The target was a Pseudomonas phage tail assembly chaperone-like domain-containing protein.

Target sequence: MMKALIQDGAVVGFVTGDAMGERLPEGLPVGVGWRFERGVFSAPIDAPLPGVSLLVERAWRDGELAQWLWLRDRHRDQLDLAVDTTLTSEQFSALLIYLQALRDWPQSNAFPDVSARPMPPTFLEQMRMDQ

Starting antibody Fv, numbered sequentially along each chain: VH: QVQLVQSGAEVKKPGASVKVSCKAFGYTFTYYNIHWVRQAPGQGLEWVGWINVYLDLTNYAQKFQGRVTMTRDTSISTAYMELSRLRSDDTAVYYCARSDDDAYYFDIWGQGTMVTVSS VL: DIQMTQSPSSVSASVGDRVTIACRASESIEDSLNWYQQRPGKAPQLLIYAADNLHSGVPSRFSGSGSGTDFTLTINSLQPEDFATYYCQQYEDGQYTFGGGTKLEIK

Modelled complex:
Amino acid sequence: MMKALIQDGAVVGFVTGDAMGERLPEGLPVGVGWRFERGVFSAPIDAPLPGVSLLVERAWRDGELAQWLWLRDRHRDQLDLAVDTTLTSEQFSALLIYLQALRDWPQSNAFPDVSARPMPPTFLEQMRMDQ
Amino acid sequence: QVQLVQSGAEVKKPGASVKVSCKAFGYTFTYYNIHWVRQAPGQGLEWVGWINVYLDLTNYAQKFQGRVTMTRDTSISTAYMELSRLRSDDTAVYYCARSDDDAYYFDIWGQGTMVTVSS
Amino acid sequence: DIQMTQSPSSVSASVGDRVTIACRASESIEDSLNWYQQRPGKAPQLLIYAADNLHSGVPSRFSGSGSGTDFTLTINSLQPEDFATYYCQQYEDGQYTFGGGTKLEIK
């Protein structure tokens, strides 16, 4: 039987077995971000709860790292093979600065404010648009 | 062989500074970061800070902010830690250790440098 | 700052015993925890990273588990070379905080 984990009035996950959790109502599509108050689940209204915002923003950061880390790996492989690199040294330094800012993002006082996210260097935005 | 080799033991008076070196062998120095960890006699491990070797950016433990400076010289594959305004409770073995820039663990450690602060 | 508490501070055991060492974080660190072994007079060595991943070359008798705030290191069938001090280390907040250590001694 699957049960919801509640933190600060919101569903943050699911558990099974003897673990502590709230029993899910039959036929209600309870998901992460739903409200749980006084024994009642309700769908999100407008803004996610603070715990959900932290999880979603961390997931965004993880996805952003995953999208661009291969560029670092390629650059290093090209240097190790002594072939021309696809990125300039300036672009590579800007990439590394951005990747480090992403790693540090969850520790920022502005986290999880989307408007305060680390800004990617221009060439990454261009690569995203060309895809 | 991948290794980190540190400078020799130091004896200092209170109020002085010490600079410990950590030379890298057997790997591409700029692909890894260098952390500094100390251990007082009979005590546990204490993280001091790290330097991003490629970017020359540092992050220090709050306890050491304002007293520690970490630098590096990529032409000789060497990292440095300087601790100023020394006091007797800074007596410890100081280790350098490396990490991959997307890993958060220390896979290679130097042999340690004993720093003794006594009047 | 995140505090790391290890228990016990020391344990006495015999070759062949199974030992479990605990590490507790003052707040959730998810799986951002590493384990190190330090033999007397030596630098520490990595055993386990990200709570439960065995570092290359580490014997399979070592295992890690846990997430959130409670973590364990288990050593199955202790060998003479396993008598050392063990440290956990968290990195969730960008500060690389160590636990106080657990000394494993021969009985």

All structures and binding effects below were computed rather than measured, and are at best plausible estimates.

## Mutant 1: Y31G/E30Q

The predicted effect of heavy-chain Y31G/light-chain E30Q on binding was strongly detrimental. In the starting design, Y31 lay against target R76 and hydrogen-bonded to target D80, while E30 formed a salt bridge with target R58. With one side chain removed and the other neutralized, the antibody could not be placed reliably. Neither substitution could be blamed alone, and the starting design remained the incumbent.

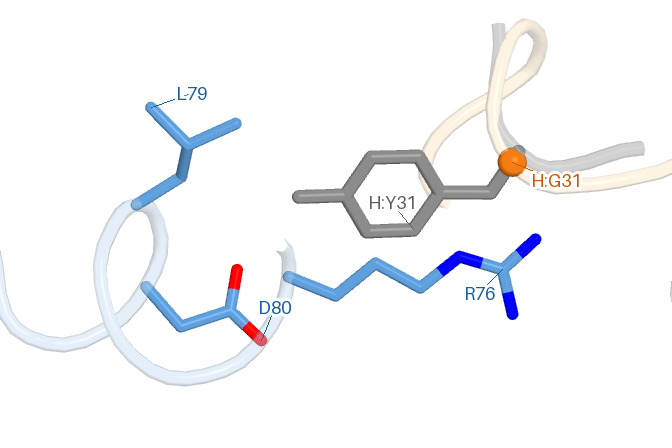
Heavy-chain Y31G near target R76, L79 and D80, with the old side chain gray, the new one orange and target residues blue. Only one of the repeated predictions is pictured each time, with dashes for its possible hydrogen bonds; the discussion ignores those that don't recur across predictions.

## Mutant 2: L55M

Modelled binding for heavy-chain L55M seemed weaker than for the incumbent. Methionine touched target L96 and I97 just as leucine had, although the pose shifted and heavy-chain D102 came to rest against target R72. These contacts did not explain the decline. Leucine was retained.

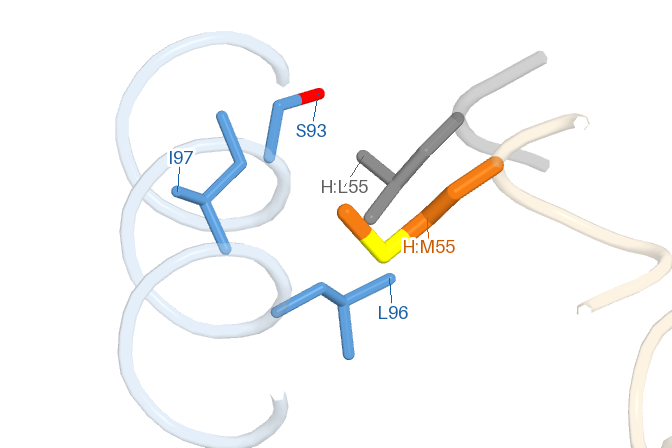
Heavy-chain L55M beside target S93, L96 and I97.

## Mutant 3: Y31S

Heavy-chain Y31S tended to worsen predicted binding and was dropped. Serine still touched target R76 and added a backbone hydrogen bond to it, while heavy-chain D101 gained packing against target R103. The hydrogen bond to target D80 disappeared, however, suggesting that tyrosine's long reach mattered.

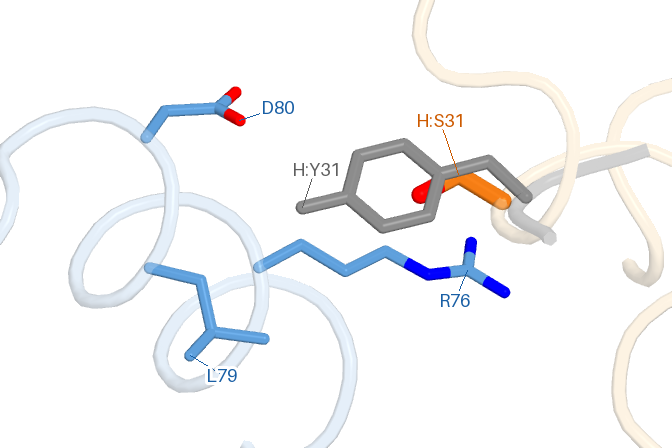
Heavy-chain Y31S with target R76, L79 and D80.

## Mutant 4: Y54L

The computed effect of heavy-chain Y54L was severely detrimental, leaving the incumbent unchanged. Tyrosine had covered target F92, S93 and L96 and hydrogen-bonded to S93, whereas the mutant gave no dependable pose. Leucine is hydrophobic too, so this helical surface probably favored a broad, flat ring.

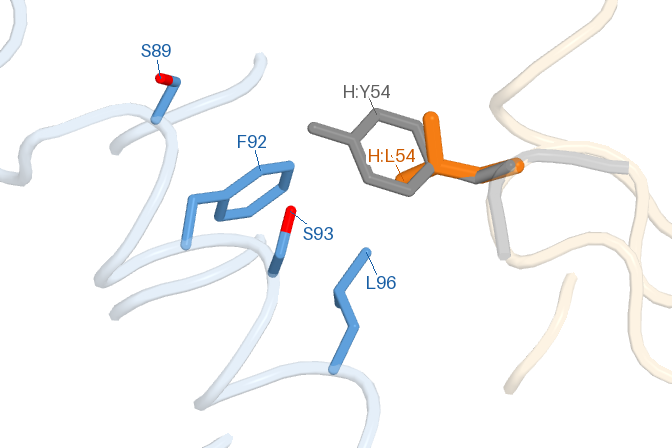
Heavy-chain Y54L near target S89, F92, S93 and L96.

## Mutant 5: E92F

Predicted binding strength for light-chain E92F was higher than for the incumbent. Glutamate had made a salt bridge with target R58 and a backbone hydrogen bond to target Q107. Phenylalanine instead lay against R58 and made a backbone hydrogen bond to it. Aromatic rings associate well with arginine's flat, charged end and its aliphatic stem, which may have repaid the lost ion pair. This mutant became the incumbent.

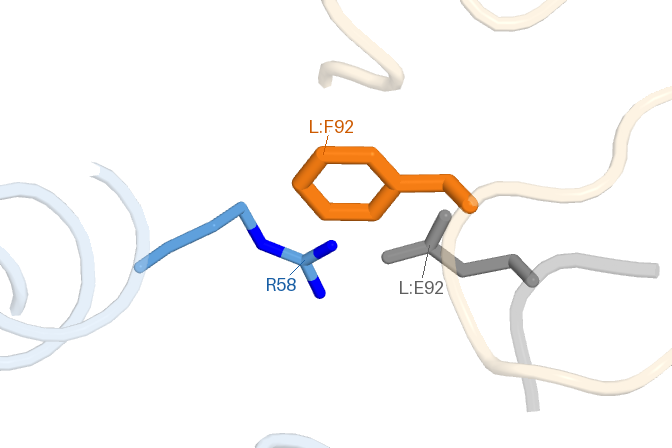
Light-chain E92F beside target R58.

## Mutant 6: N52T/D101Y

Heavy-chain N52T/D101Y greatly worsened expected binding and was discarded. N52 had hydrogen-bonded to target Q100. D101 had formed salt bridges with target R72 and R76, and met target R103 through packing and a backbone hydrogen bond. No reliable complex emerged for the mutant. Losing the charge at 101 was a plausible cause, but the two substitutions were not separated.

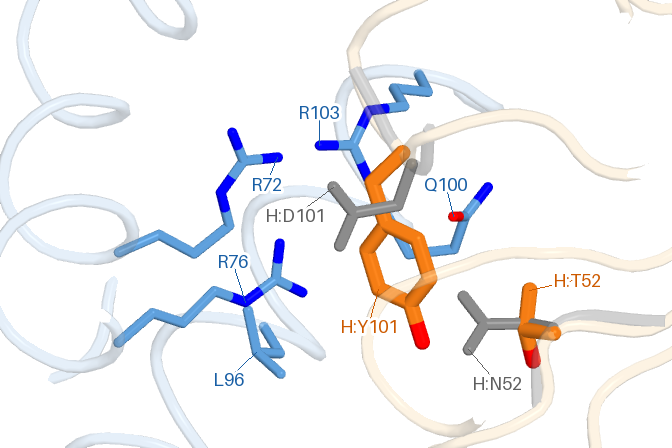
Heavy-chain N52T/D101Y overlaid on the incumbent's pose, with target R72, R76, L96, Q100 and R103.

## Mutant 7: D102S/D93E

The effect of heavy-chain D102S/light-chain D93E on modelled binding was detrimental. D102 had touched target L69 and paired with target R72, although it sat near the like charge of target D73. Serine offered only a hydrogen bond to R72. Light-chain position 93 exchanged a backbone hydrogen bond to target Q107 for packing against target R58 and P106 and a salt bridge with target R61, while light-chain F92 lost its backbone hydrogen bond to R58. Either substitution could have caused the net loss, and neither was kept.

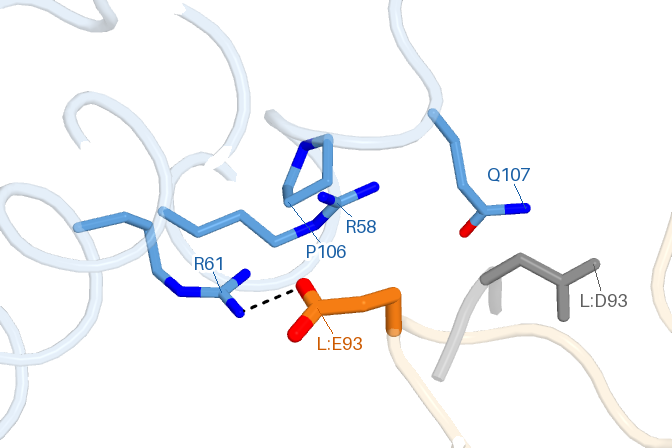
Light-chain D93E among target R58, R61, P106 and Q107.

## Mutant 8: D101W/D102Q

Computed binding for heavy-chain D101W/D102Q seemed far weaker than for the incumbent, which was retained. Both aspartates had paired with target R72, and D101 also with target R76. Their larger, neutral replacements left the binding pose uncertain, perhaps because the loop no longer complemented these arginines.

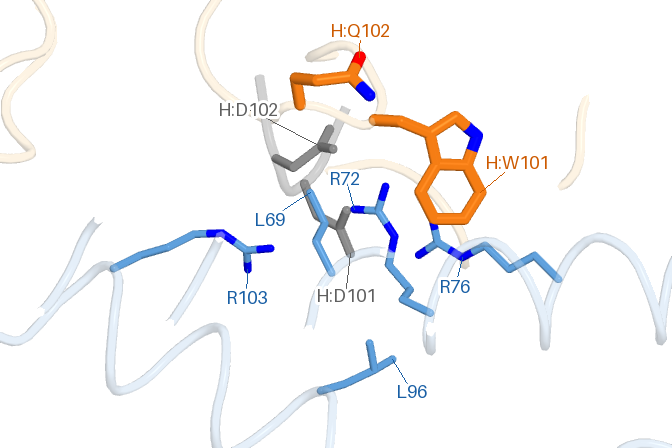
Heavy-chain D101W/D102Q overlaid on the incumbent's pose, with target L69, R72, R76, L96 and R103.

## Mutant 9: Y104E

Heavy-chain Y104E tended to leave predicted binding about the same. Tyrosine had rested against target R103, whereas glutamate only grazed it in a shifted pose. The ring therefore seemed dispensable in this setting, and an opposite charge near the arginine brought no evident benefit. The incumbent stood.

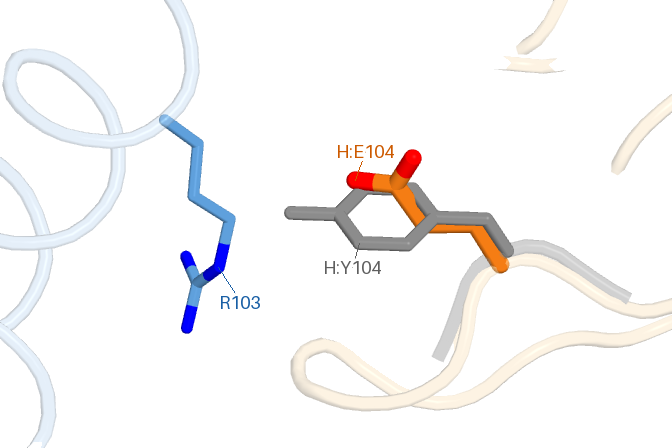
Heavy-chain Y104E near target R103, with the incumbent overlaid on the mutant's pose.

## Mutant 10: D101F

The predicted effect of heavy-chain D101F was strongly detrimental. Phenylalanine contacted target L69, L99, Q100 and R103 and kept the backbone hydrogen bond to R103, but forfeited the salt bridges with target R72 and R76. Elsewhere, R76 gained a salt bridge with heavy-chain D100 and a backbone hydrogen bond with heavy-chain Y31, and R103 gained a hydrogen bond with light-chain Y96. These additions apparently could not replace a carboxylate shared between two arginines, and D101 stayed.

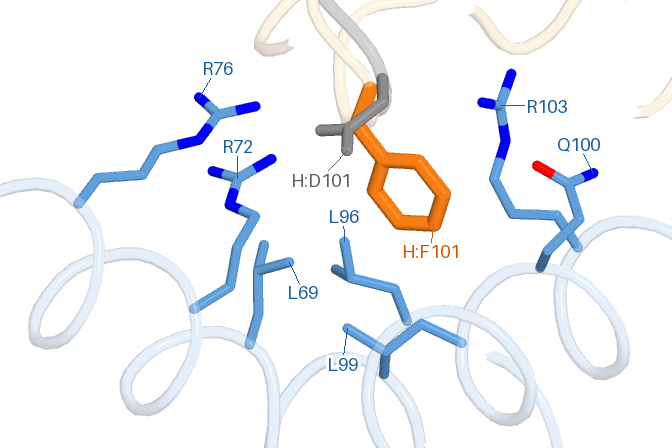
Heavy-chain D101F among target L69, R72, R76, L96, L99, Q100 and R103.

## Mutant 11: Y31L/Y54D

Expected binding strength for heavy-chain Y31L/Y54D fell far below the incumbent's, and the pair was rejected. No trustworthy pose was obtained. Leucine could not reproduce Y31's side-chain hydrogen bond to target D80, and aspartate put a charge where Y54's ring had met nonpolar target F92 and L96. Both changes may have contributed.

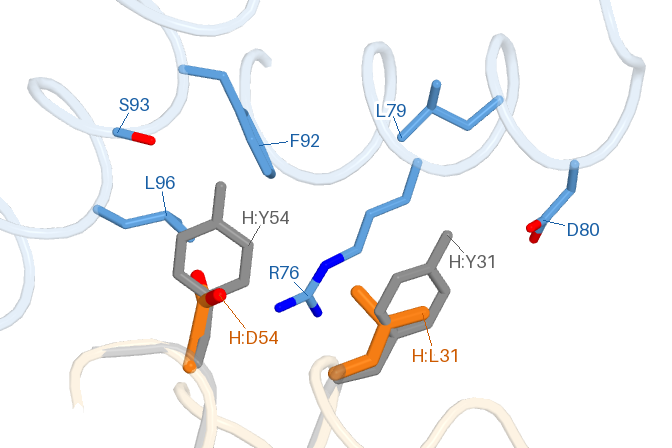
Heavy-chain Y31L/Y54D overlaid on the incumbent's pose, with target R76, L79, D80, F92, S93 and L96.

## Mutant 12: D101W

Heavy-chain D101W alone sharply worsened computed binding and was set aside. Tryptophan lay against target L69, R72, L96 and L99 and preserved the backbone hydrogen bond to target R103. As with phenylalanine, heavy-chain Y31 and D100 made new bonds to target R76, but the salt bridges from position 101 vanished. The parallel suggested that aspartate's charge and small size were worth more here than aromatic surface.

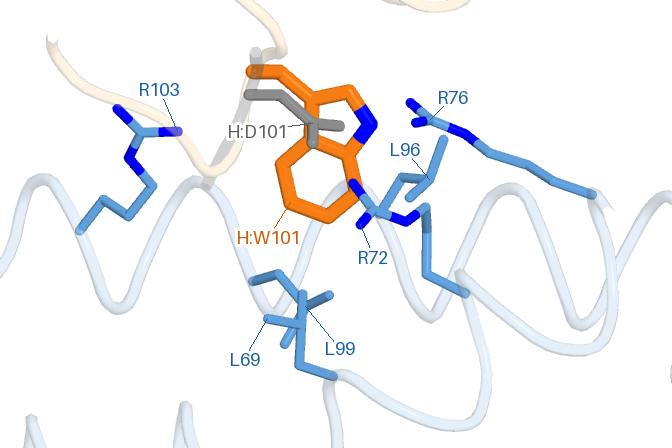
Heavy-chain D101W among target L69, R72, R76, L96, L99 and R103.

## Mutant 13: D102M

The effect of heavy-chain D102M on predicted binding was favorable. Methionine gave up the salt bridge with target R72 but removed the negative charge beside target D73. It extended the packing from target L69 to L65, R72, L99 and R103, and both it and heavy-chain A103 made backbone hydrogen bonds to target R103. Serine had also removed the charge, in a double mutant, but had offered no such packing. A flexible, nonpolar side chain thus seemed to suit this leucine-rich patch. The mutant became the incumbent.

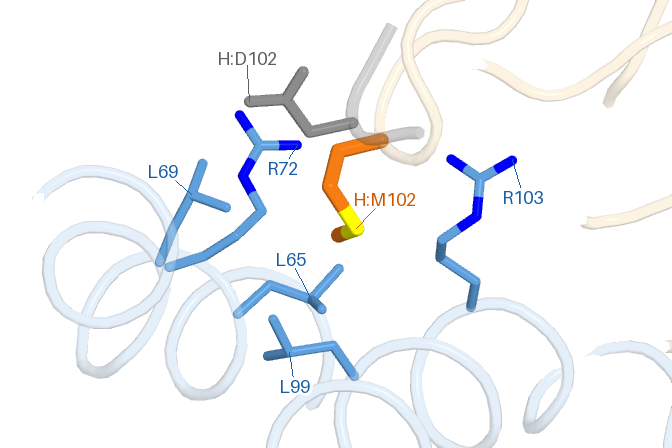
Heavy-chain D102M among target L65, L69, R72, L99 and R103.

## Mutant 14: Y54F/S32D

Modelled binding for heavy-chain Y54F/light-chain S32D seemed stronger than for the incumbent. Phenylalanine lost the hydrogen bond to target S93 but preserved the packing against target F92, S93 and L96. Light-chain S32 had made no consistent target contact, whereas aspartate formed a salt bridge with target R58. That bridge might explain the gain, although neither substitution was tested alone. Both were carried forward.

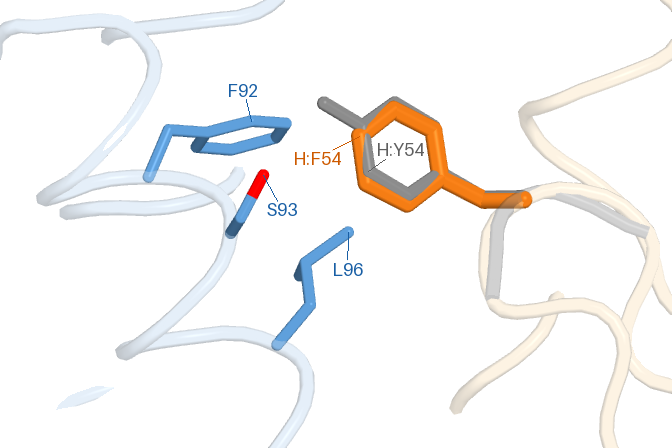
Heavy-chain Y54F beside target F92, S93 and L96.

## Mutant 15: L55H

Heavy-chain L55H greatly worsened predicted binding and was not adopted. Leucine had touched target L96, I97 and Q100, but histidine did not reach Q100. Heavy-chain M102 also lost its packing against target R72, and heavy-chain Y104 its hydrogen bond to target R103, although light-chain E30 gained a salt bridge with target R58. Together with L55M, this suggested that both leucine's shape and its nonpolar character mattered.

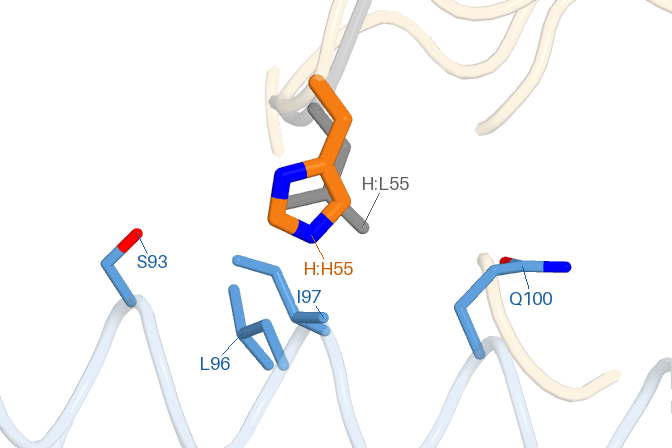
Heavy-chain L55H near target S93, L96, I97 and Q100.

## What the target favored

The best design combined heavy-chain Y54F/D102M with light-chain S32D/E92F. It was predicted to bind far better than the starting design, through a confidently modelled interface.

Final sequence: VH: QVQLVQSGAEVKKPGASVKVSCKAFGYTFTYYNIHWVRQAPGQGLEWVGWINVFLDLTNYAQKFQGRVTMTRDTSISTAYMELSRLRSDDTAVYYCARSDDMAYYFDIWGQGTMVTVSS VL: DIQMTQSPSSVSASVGDRVTIACRASESIEDDLNWYQQRPGKAPQLLIYAADNLHSGVPSRFSGSGSGTDFTLTINSLQPEDFATYYCQQYFDGQYTFGGGTKLEIK

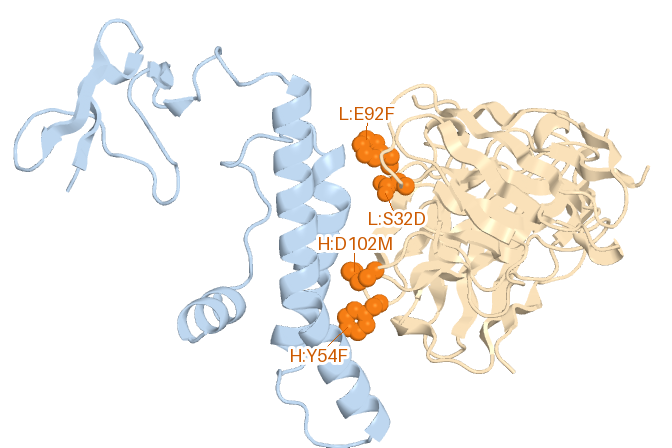
The final complex, with the target pale blue, the antibody pale orange and side chains differing from the start as orange spheres.

The predictions favored an acidic center in the third heavy-chain binding loop, with D100 paired to target R72 and D101 to both R72 and R76. Next to these, heavy-chain 102 preferred methionine against the target's leucines, while heavy-chain residues 101 to 104 hydrogen-bonded to target R103. Elsewhere on the heavy chain, the favored residues were tyrosine at 31 reaching target D80, asparagine at 52 bonding to target Q100, an aromatic ring at 54 over target F92 and L96, and leucine at 55 against target L96 and I97. On the light chain, an aromatic residue at 92 and an acid at 32 together engaged target R58.

The predictions disfavored bulky aromatics at heavy-chain 101, removal of the rings at heavy-chain 31 and 54, and methionine or histidine at heavy-chain 55. An acid appeared most useful where it joined two target arginines, and better replaced by a nonpolar side chain where it lay among leucines beside another acid.